# Fitting a nanobody to a mycobacterial glyoxalase-family protein

A single tyrosine supplies the only aromatic ring in this binding site. It sits between two glutamates on a loop, beside a helix rich in small side chains. The target is a glyoxalase/fosfomycin resistance/dioxygenase domain-containing protein from Mycobacteriaceae, and the binder is a nanobody.

Target sequence: MLELSLFVRDVDESATFYRAIGVALFNDDHPGRPHVVDGHIGKTGAVLQLFPAGSRPITRVQLGFRVADVATIAAELTRLGIEYEIPGARRLRTRDPNGNRVHLTDVIS

Starting nanobody: QVQLQESGGGLVQAGGSLRLSCAASERVSRLSNVGWYRQAPGKEREFVATIDESGGTLYADSVKGRFTISRDNAKNTVYLQMNSLKPEDTAVYYCAALLTRYGRFNDYWGQGTQVTVSS

Modelled complex:
């Protein structure tokens, strides 16, 4: 099982982005702890977690996702005012709210 | 303020062609990502094609090979060339765009242009 934890500038802003690319994210808040959002990527697989960075460094990474339909995501990114590039017929490139490169493909289910 | 204007719709026989245009009213409001969408009566709006600033394109499977999206940055205009039209292509066609003047916009849509393909 792969777990990816991102320290982000704004948890809700980042959650909006990752939901737009198809990650089902939910609040995972506990009394006395920072606001956290997390959820599973895919059927049996990895967990994505979004933590507030506070004074810690923002996570810097390049991410790749296999998604159901890049066209649906392009429409969602337009709705959110987020620019994207189209390097191929079934590929998108964009950036998350913290400037991390995110690559998307729908070619291989 | 900035407006998007679609044009080029109309009535055409099956197998015919039309070219749609989407233009921004202000030159300083440069088009970034521009997409075409369509909505037939009683159906949800669906994606048709999109183009990025560098000319990269993405098409819905239902129009691939028949439609071509292109842009002319000097005119701040995006086109949709629609060939081999079918009655199933009948819809109101909308462009939606990101603009780069005052920050990012979402939901910036034109008024729509009717395309009707008769059998």
């Amino acid at each position: 099982m792969l777990e990816l934890s991102l320290f982000v500038r704004d948890v809700d802003e980042s959650a909006t982005f990752y939901r737009a690319i198809g990650v089902a994210l939910f609040n995972d808040d506990h009394p006395g702890r920072p606001h956290v959002v997390d959820g599973h990527i895919g059927k049996t697989g990895a967990v994505l977690q979004l933590f507030p960075a506070g004074s810690r460094p923002i996570t810097r990474v390049q991410l790749g996702f296999r998604v159901a339909d890049v066209a649906t995501i392009a429409a969602e990114l337009t709705r959110l005012g987020i620019e994207y590039e189209i390097p191929g017929a079934r590929r998108l490139r964009t950036r998350d709210p913290n400037g991390n490169r995110v690559h998307l493909t729908d070619v291989i289910s | 303020q900035v407006q998007l204007q679609e044009s080029g719709g109309g009535l055409v026989q099956a197998g015919g062609s039309l070219r749609l245009s989407c233009a921004a009213s202000e030159r300083v409001s440069r088009l970034s990502n521009v997409g075409w969408y369509r909505q037939a009566p009683g159906k949800e709006r669906e994606f048709v094609a999109t183009i990025d600033e560098s000319g990269g394109t993405l098409y819905a499977d239902s129009v691939k090979g028949r439609f071509t999206i292109s842009r002319d940055n000097a005119k701040n205009t995006v086109y949709l060339q629609m060939n081999s039209l079918k009655p199933e292509d009948t819809a109101v066609y909308y462009c939606a765009a990101l603009l780069t003047r005052y920050g990012r916009f979402n939901d910036y849509w034109g008024q729509g242009t009717q395309v009707t393909v008769s059998s």

Every structure and every verdict on binding here comes from computation, not measurement. Residues are numbered sequentially along each chain, with no antibody numbering scheme.

In the starting model, the binder's S32 hydrogen-bonds to target E83, N33 and T50 to target Y84, and D52 to the backbone of target I86. Framework residues Y37 and F47 lean on the target helix, while the binder's L58 and L98 add nonpolar packing. This nanobody is the first running best.

## 1. What does E53R/F105T/D107N do?

Prediction: It outperforms the start in silico by a wide margin.

In CDR2, E53 holds a negative charge near target E83, and arginine turns that likely repulsion into a salt bridge. In CDR3, T105 packs against target E83 and N107 against target T78, where their predecessors only graze the surface. The binder's S32 also gains packing with target E83. Charge reversal is a plausible driver, though no edit is tested alone. All three carry forward into the running best.

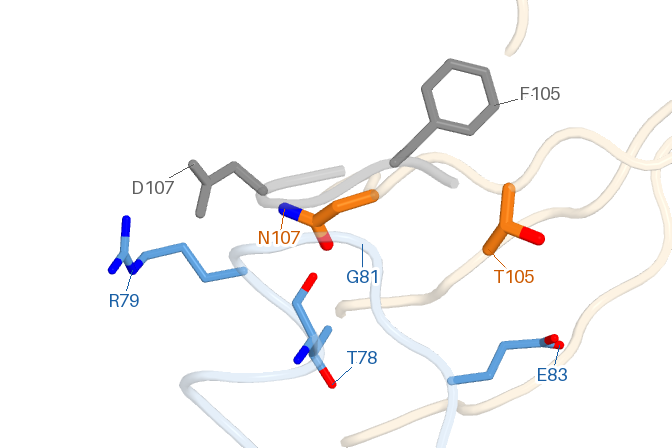
D107N and F105T near target T78, G81 and E83, with the old binder laid onto the new pose, old side chains gray, new ones orange and target residues blue. Here and below, any dashes link polar atoms that lie close in one sampled model; the text goes by what most predictions agree on, which may be fewer bonds.

## 2. How does L98W/N107W fare?

Prediction: Computed affinity falls steeply against the running best.

In CDR3, L98 lies across target T78, G81, I82 and E83, and N107 also meets target T78. Two tryptophans may be too bulky for this patch, but the variant has no reliable pose to confirm it.

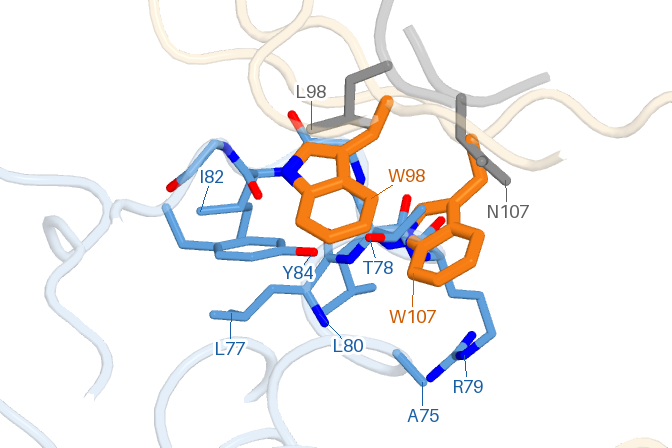
L98W/N107W overlaid on the earlier pose, near target T78, G81 and E83.

## 3. What happens with T57S/L98D?

Prediction: The design badly underperforms the running best in silico.

CDR2 position 57 only brushes target I86 with either side chain. D98 gives up leucine's packing and brings a negative charge toward target E83, which looks like the costlier change. The binder's N107 trades packing on target T78 for a hydrogen bond to its backbone.

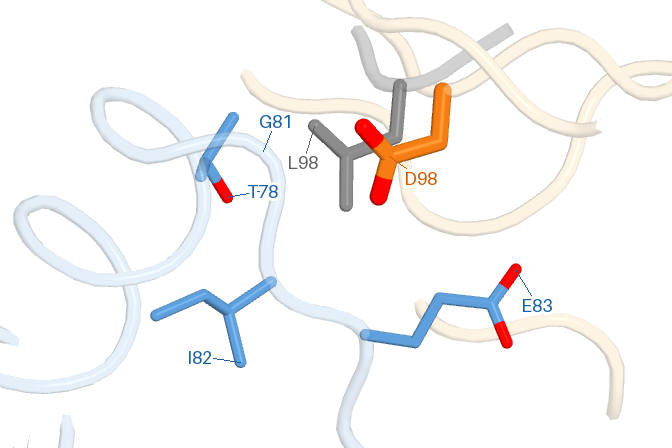
L98D beside target T78, G81, I82 and E83.

## 4. Where does D52S/L98E/N107G land?

Prediction: Far below the running best in modelled affinity.

Serine shortens the CDR2 side chain that rests on target E85 and I86, glutamate puts charge in place of L98's nonpolar surface, and glycine removes the side chain meeting target T78. Any of these could matter, and the resulting pose is uncertain.

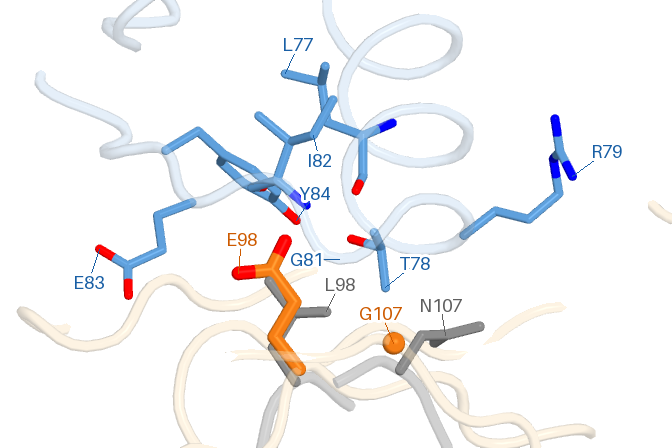
L98E and N107G beside target T78, G81 and E83.

## 5. How does T50I/L98V compare?

Prediction: Expected affinity falls sharply.

In CDR2, I50 packs against target A74, A75 and Y84, but lacks the hydroxyl that bonds threonine to that tyrosine. The shorter V98 keeps target T78 and G81 while losing I82 and E83. The added packing on the helix apparently cannot repay these losses.

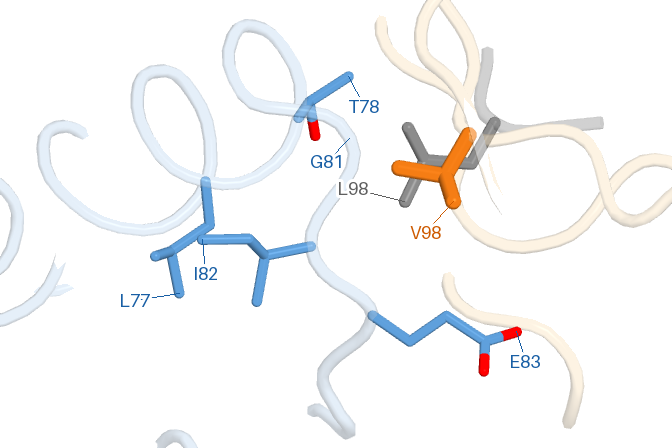
L98V beside target T78, G81, I82 and E83.

## 6. What comes of N33W/G56V/A96N?

Prediction: In silico, it underperforms by a large margin.

N33 in CDR1 hydrogen-bonds to the backbone of target Y84, a job suited to a small amide. The binder's G56 and A96 only skim target I86 and T78, respectively. All three positions grow, so crowding is possible, although the model cannot place this variant with confidence.

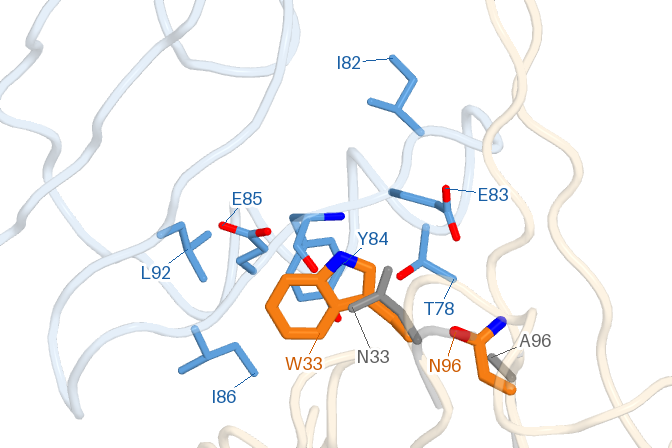
N33W and A96N overlaid on the earlier pose, near target T78, E83 and Y84.

## 7. What is the effect of G56D/L58I/L98V?

Prediction: Modelled affinity falls below that of the running best.

In CDR2, L58 spans target V70, A71, I86 and A89, whereas isoleucine, branching closer to the backbone, keeps only I86. V98 again loses target I82 and E83. D56 gains packing on target I86, and the binder's T105 and N107 find backbone hydrogen bonds, but the lost nonpolar coverage seems to weigh more.

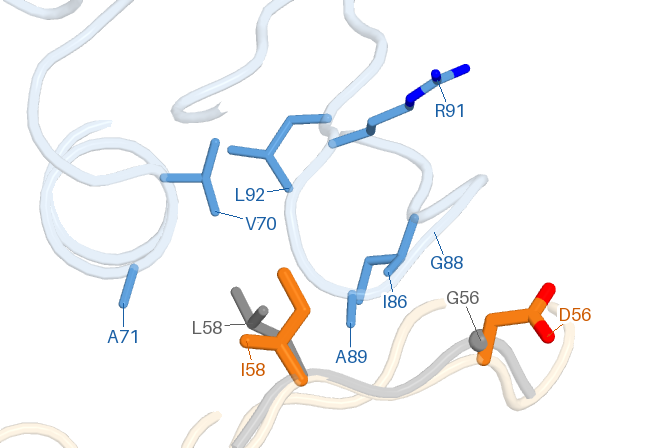
L58I and G56D beside target V70, A71, I86 and A89.

## 8. How does N33F/T50I/N107H do?

Prediction: It underperforms heavily in silico.

The binder's N33 and T50 both hydrogen-bond to target Y84, and neither phenylalanine nor isoleucine has a side chain that can. Histidine also adds bulk near target T78. Losing both bonds is a reasonable explanation, with no dependable pose to check it against.

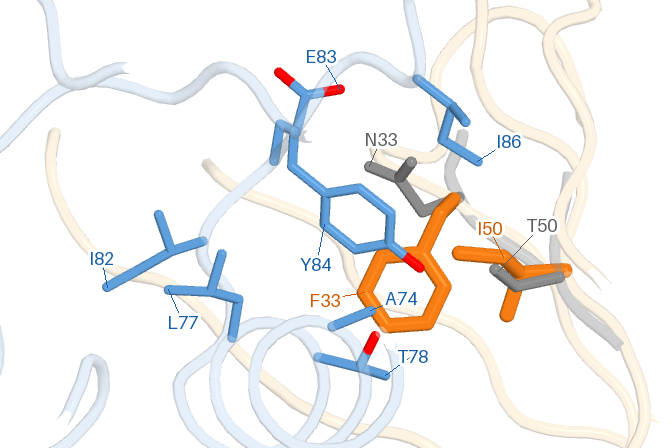
N33F and T50I overlaid on the earlier pose, near target A74, T78 and Y84.

## 9. What does S32I/L98F change?

Prediction: There is a large fall in computed affinity.

In CDR1, I32 still touches target E83 but loses serine's hydrogen bond. F98 keeps target G81, I82 and E83, yet both it and N107 stop packing against target T78, which framework Y37 now engages. The binder's L58 exchanges target A71 for L92, suggesting a shift across the whole interface.

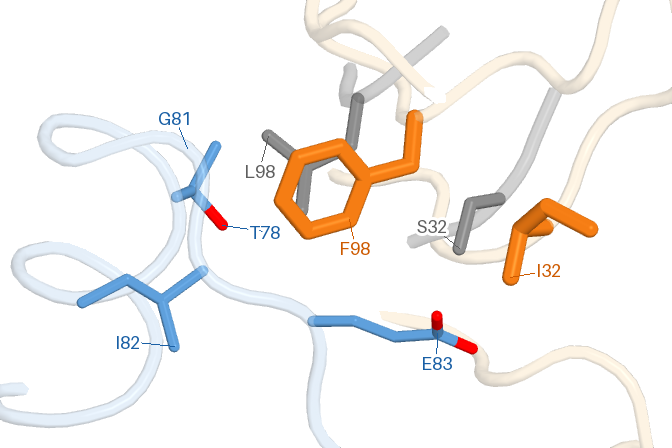
S32I/L98F beside target T78, G81, I82 and E83.

## 10. What about N33Y/L98Y/T105H?

Prediction: The running best far outperforms it in silico.

Rings replace three compact binder side chains: N33 at target Y84, L98 at the end of the target helix, and T105 at target E83. There may be too little room for them, though the new contacts cannot be read with confidence.

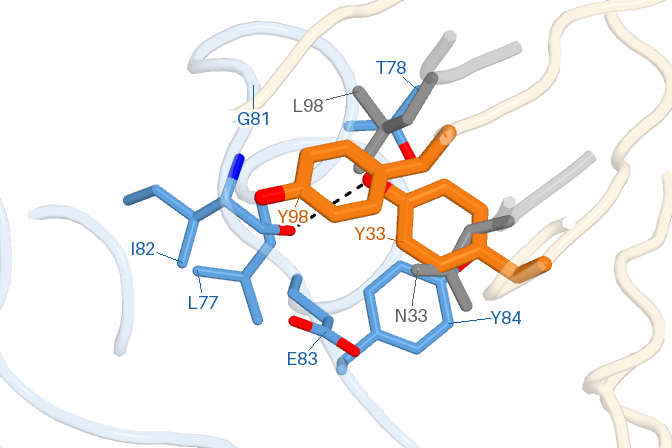
L98Y and N33Y beside target T78, E83 and Y84.

## 11. How does N33P/I51W/T105L turn out?

Prediction: Modelled affinity falls a long way.

Proline removes N33's bonding amide and restricts the CDR1 backbone. Tryptophan enlarges a CDR2 residue that hardly reaches target I86, and leucine replaces the polar T105 beside target E83. No clear pose emerges, so altered loop shape and lost contacts both remain possible causes.

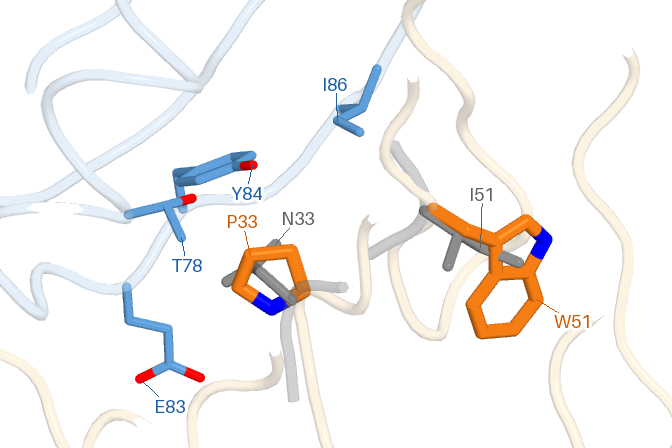
N33P and I51W beside target E83, Y84 and I86.

## 12. What follows from L58K/T105S?

Prediction: This pair strongly underperforms in silico.

Lysine brings a charge to the nonpolar patch of target V70, A71, I86 and A89, while serine trims a methyl group from the residue against target E83. The lysine seems the greater mismatch, but the variant's placement is too uncertain to tell.

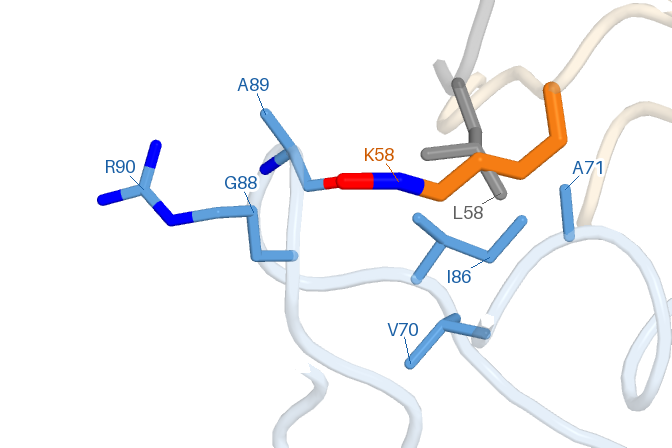
L58K beside target V70, A71, I86 and A89.

## 13. Where does D52K/G56M/T100R stand?

Prediction: Its expected affinity falls far below the running best.

Positive charges might seem to suit target E83 and E85. However, the binder's D52 bonds to the backbone of target I86, presumably as an acceptor, a role lysine's side chain cannot fill. The other edits add long side chains at marginal contacts in CDR2 and CDR3. No trustworthy pose results.

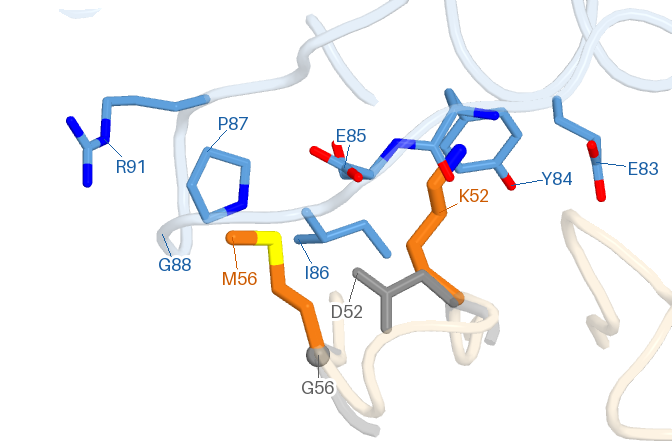
D52K and G56M overlaid on the earlier pose, near target E85, I86 and P87.

## 14. What does N33I/T50V/D52L yield?

Prediction: Computed affinity falls markedly.

The three original side chains hydrogen-bond to target Y84 or I86, and all three replacements are hydrocarbons. Covering the loop's polar groups without giving them partners is probably costly, although the model offers no firm pose.

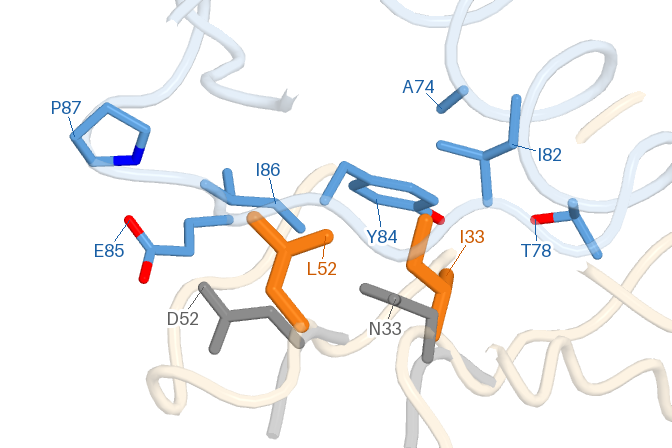
D52L and N33I overlaid on the earlier pose, near target Y84, E85 and I86.

## 15. How does T50I/D52Y perform?

Prediction: It underperforms the running best severely in silico.

These CDR2 edits remove the hydroxyl bonded to target Y84 and put a large ring where aspartate meets the backbone of target I86. With the pose unresolved, lost hydrogen bonds and crowding are only likely explanations.

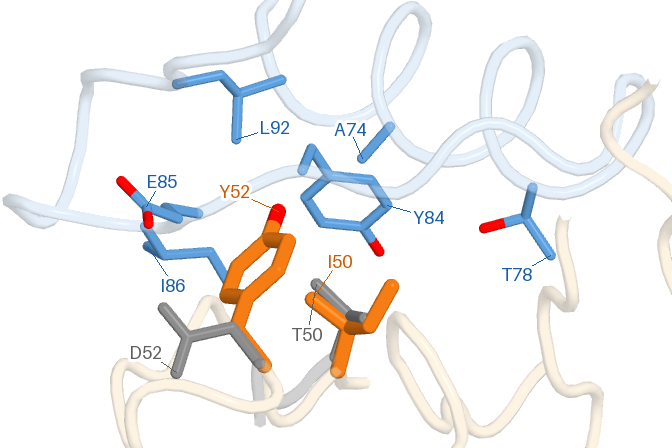
T50I/D52Y overlaid on the earlier pose, near target A74, Y84 and I86.

## 16. What results from S32G/D52L/N107D?

Prediction: A steep fall in modelled affinity.

Glycine deletes the hydroxyl bonded to target E83, and leucine removes the carboxylate at target I86. Binder position 107 returns to aspartate, which makes little contact in the starting model. The binding geometry is uncertain, and the three effects cannot be separated.

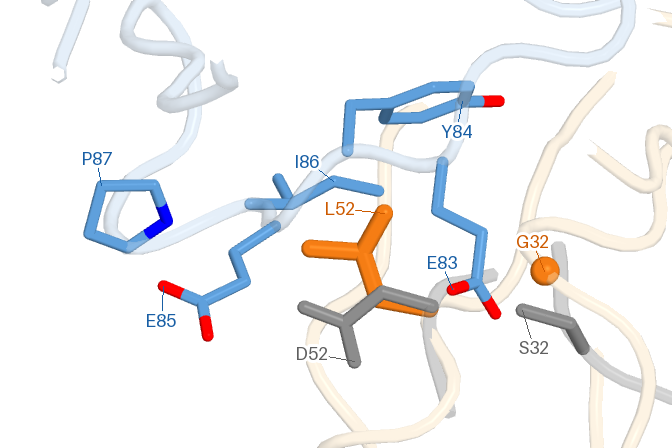
D52L and S32G overlaid on the earlier pose, near target E83, E85 and I86.

## 17. How does D52R/L98T rank?

Prediction: In silico, it greatly underperforms.

Arginine could in principle pair with target E85, but it is a poor substitute for aspartate at the backbone of target I86. Threonine offers less reach and less nonpolar surface than the binder's L98. Again there is no reliable pose to inspect.

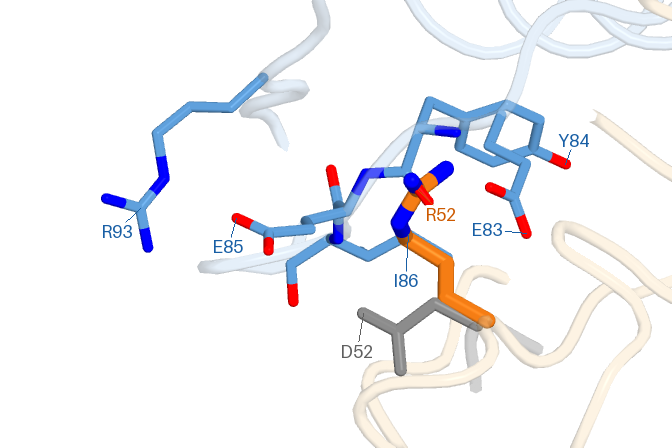
D52R overlaid on the earlier pose, near target E83, E85 and I86.

## 18. What happens with L98I/N107T?

Prediction: Computed affinity rises above that of the running best.

In CDR3, I98 keeps leucine's contacts with target T78, G81, I82 and E83. T107 still packs against target T78 and adds hydrogen bonds to the backbone of target T78 and G81. Framework F47 also reaches target A75. In designs 3, 5 and 7, N107 gains a backbone bond but loses its packing, so having both may be the advantage here. Neither edit is tested alone, and both are kept.

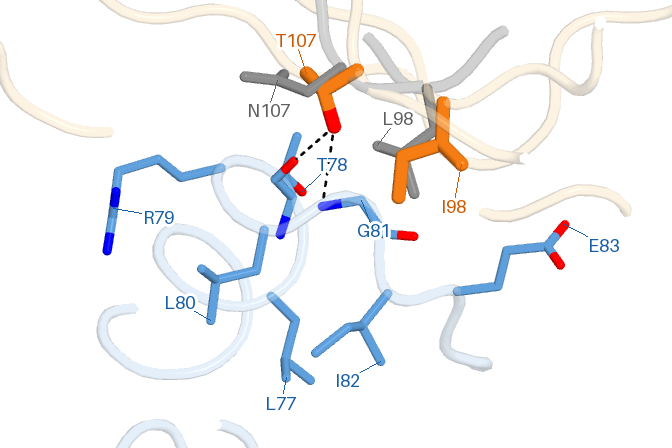
L98I/N107T beside target T78, G81, I82 and E83.

## What does this target want from a binder?

Design 18 is the best overall. It differs from the start by E53R/L98I/F105T/D107T and far outperforms it in silico.

Final nanobody: QVQLQESGGGLVQAGGSLRLSCAASERVSRLSNVGWYRQAPGKEREFVATIDRSGGTLYADSVKGRFTISRDNAKNTVYLQMNSLKPEDTAVYYCAAILTRYGRTNTYWGQGTQVTVSS

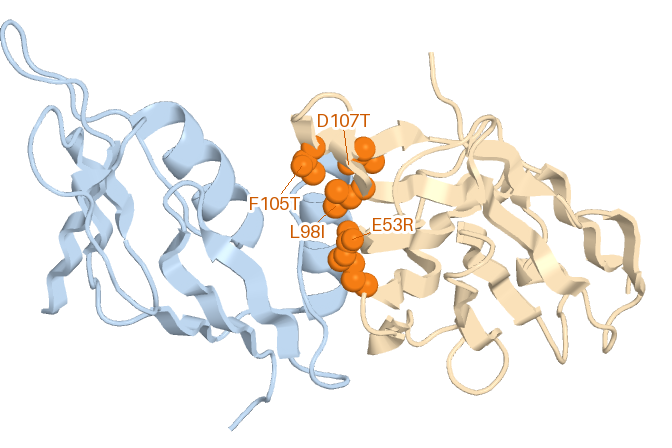
The final complex, with the target pale blue, the binder pale orange and the side chains that differ from the start as orange spheres.

Because every design combines edits, preferences at single positions are inferences. Along the target loop, the predictions favor small polar binder residues that hydrogen-bond: S32 to target E83, N33 and T50 to target Y84, and D52 to the backbone of target I86. They also favor a positive partner for target E83 at binder position 53, with a compact T105 alongside.

Nonpolar packing surrounds these bonds. The favored binder keeps Y37 and F47 on the target helix and L58 against target V70, I86 and A89. At position 98 it has isoleucine or leucine, spanning target T78, G81, I82 and E83, and at 107 a threonine that both packs and bonds to the target backbone.

The predictions disfavor designs with aromatic, acidic or shorter side chains at binder position 98, lysine or isoleucine at 58, or replacements for the hydrogen-bonding residues at 32, 33, 50 and 52. Even beside an acidic loop, positive charge seems to need the right position: it features at 53 in the best design, while both designs that place it at 52 fall far behind in predicted affinity.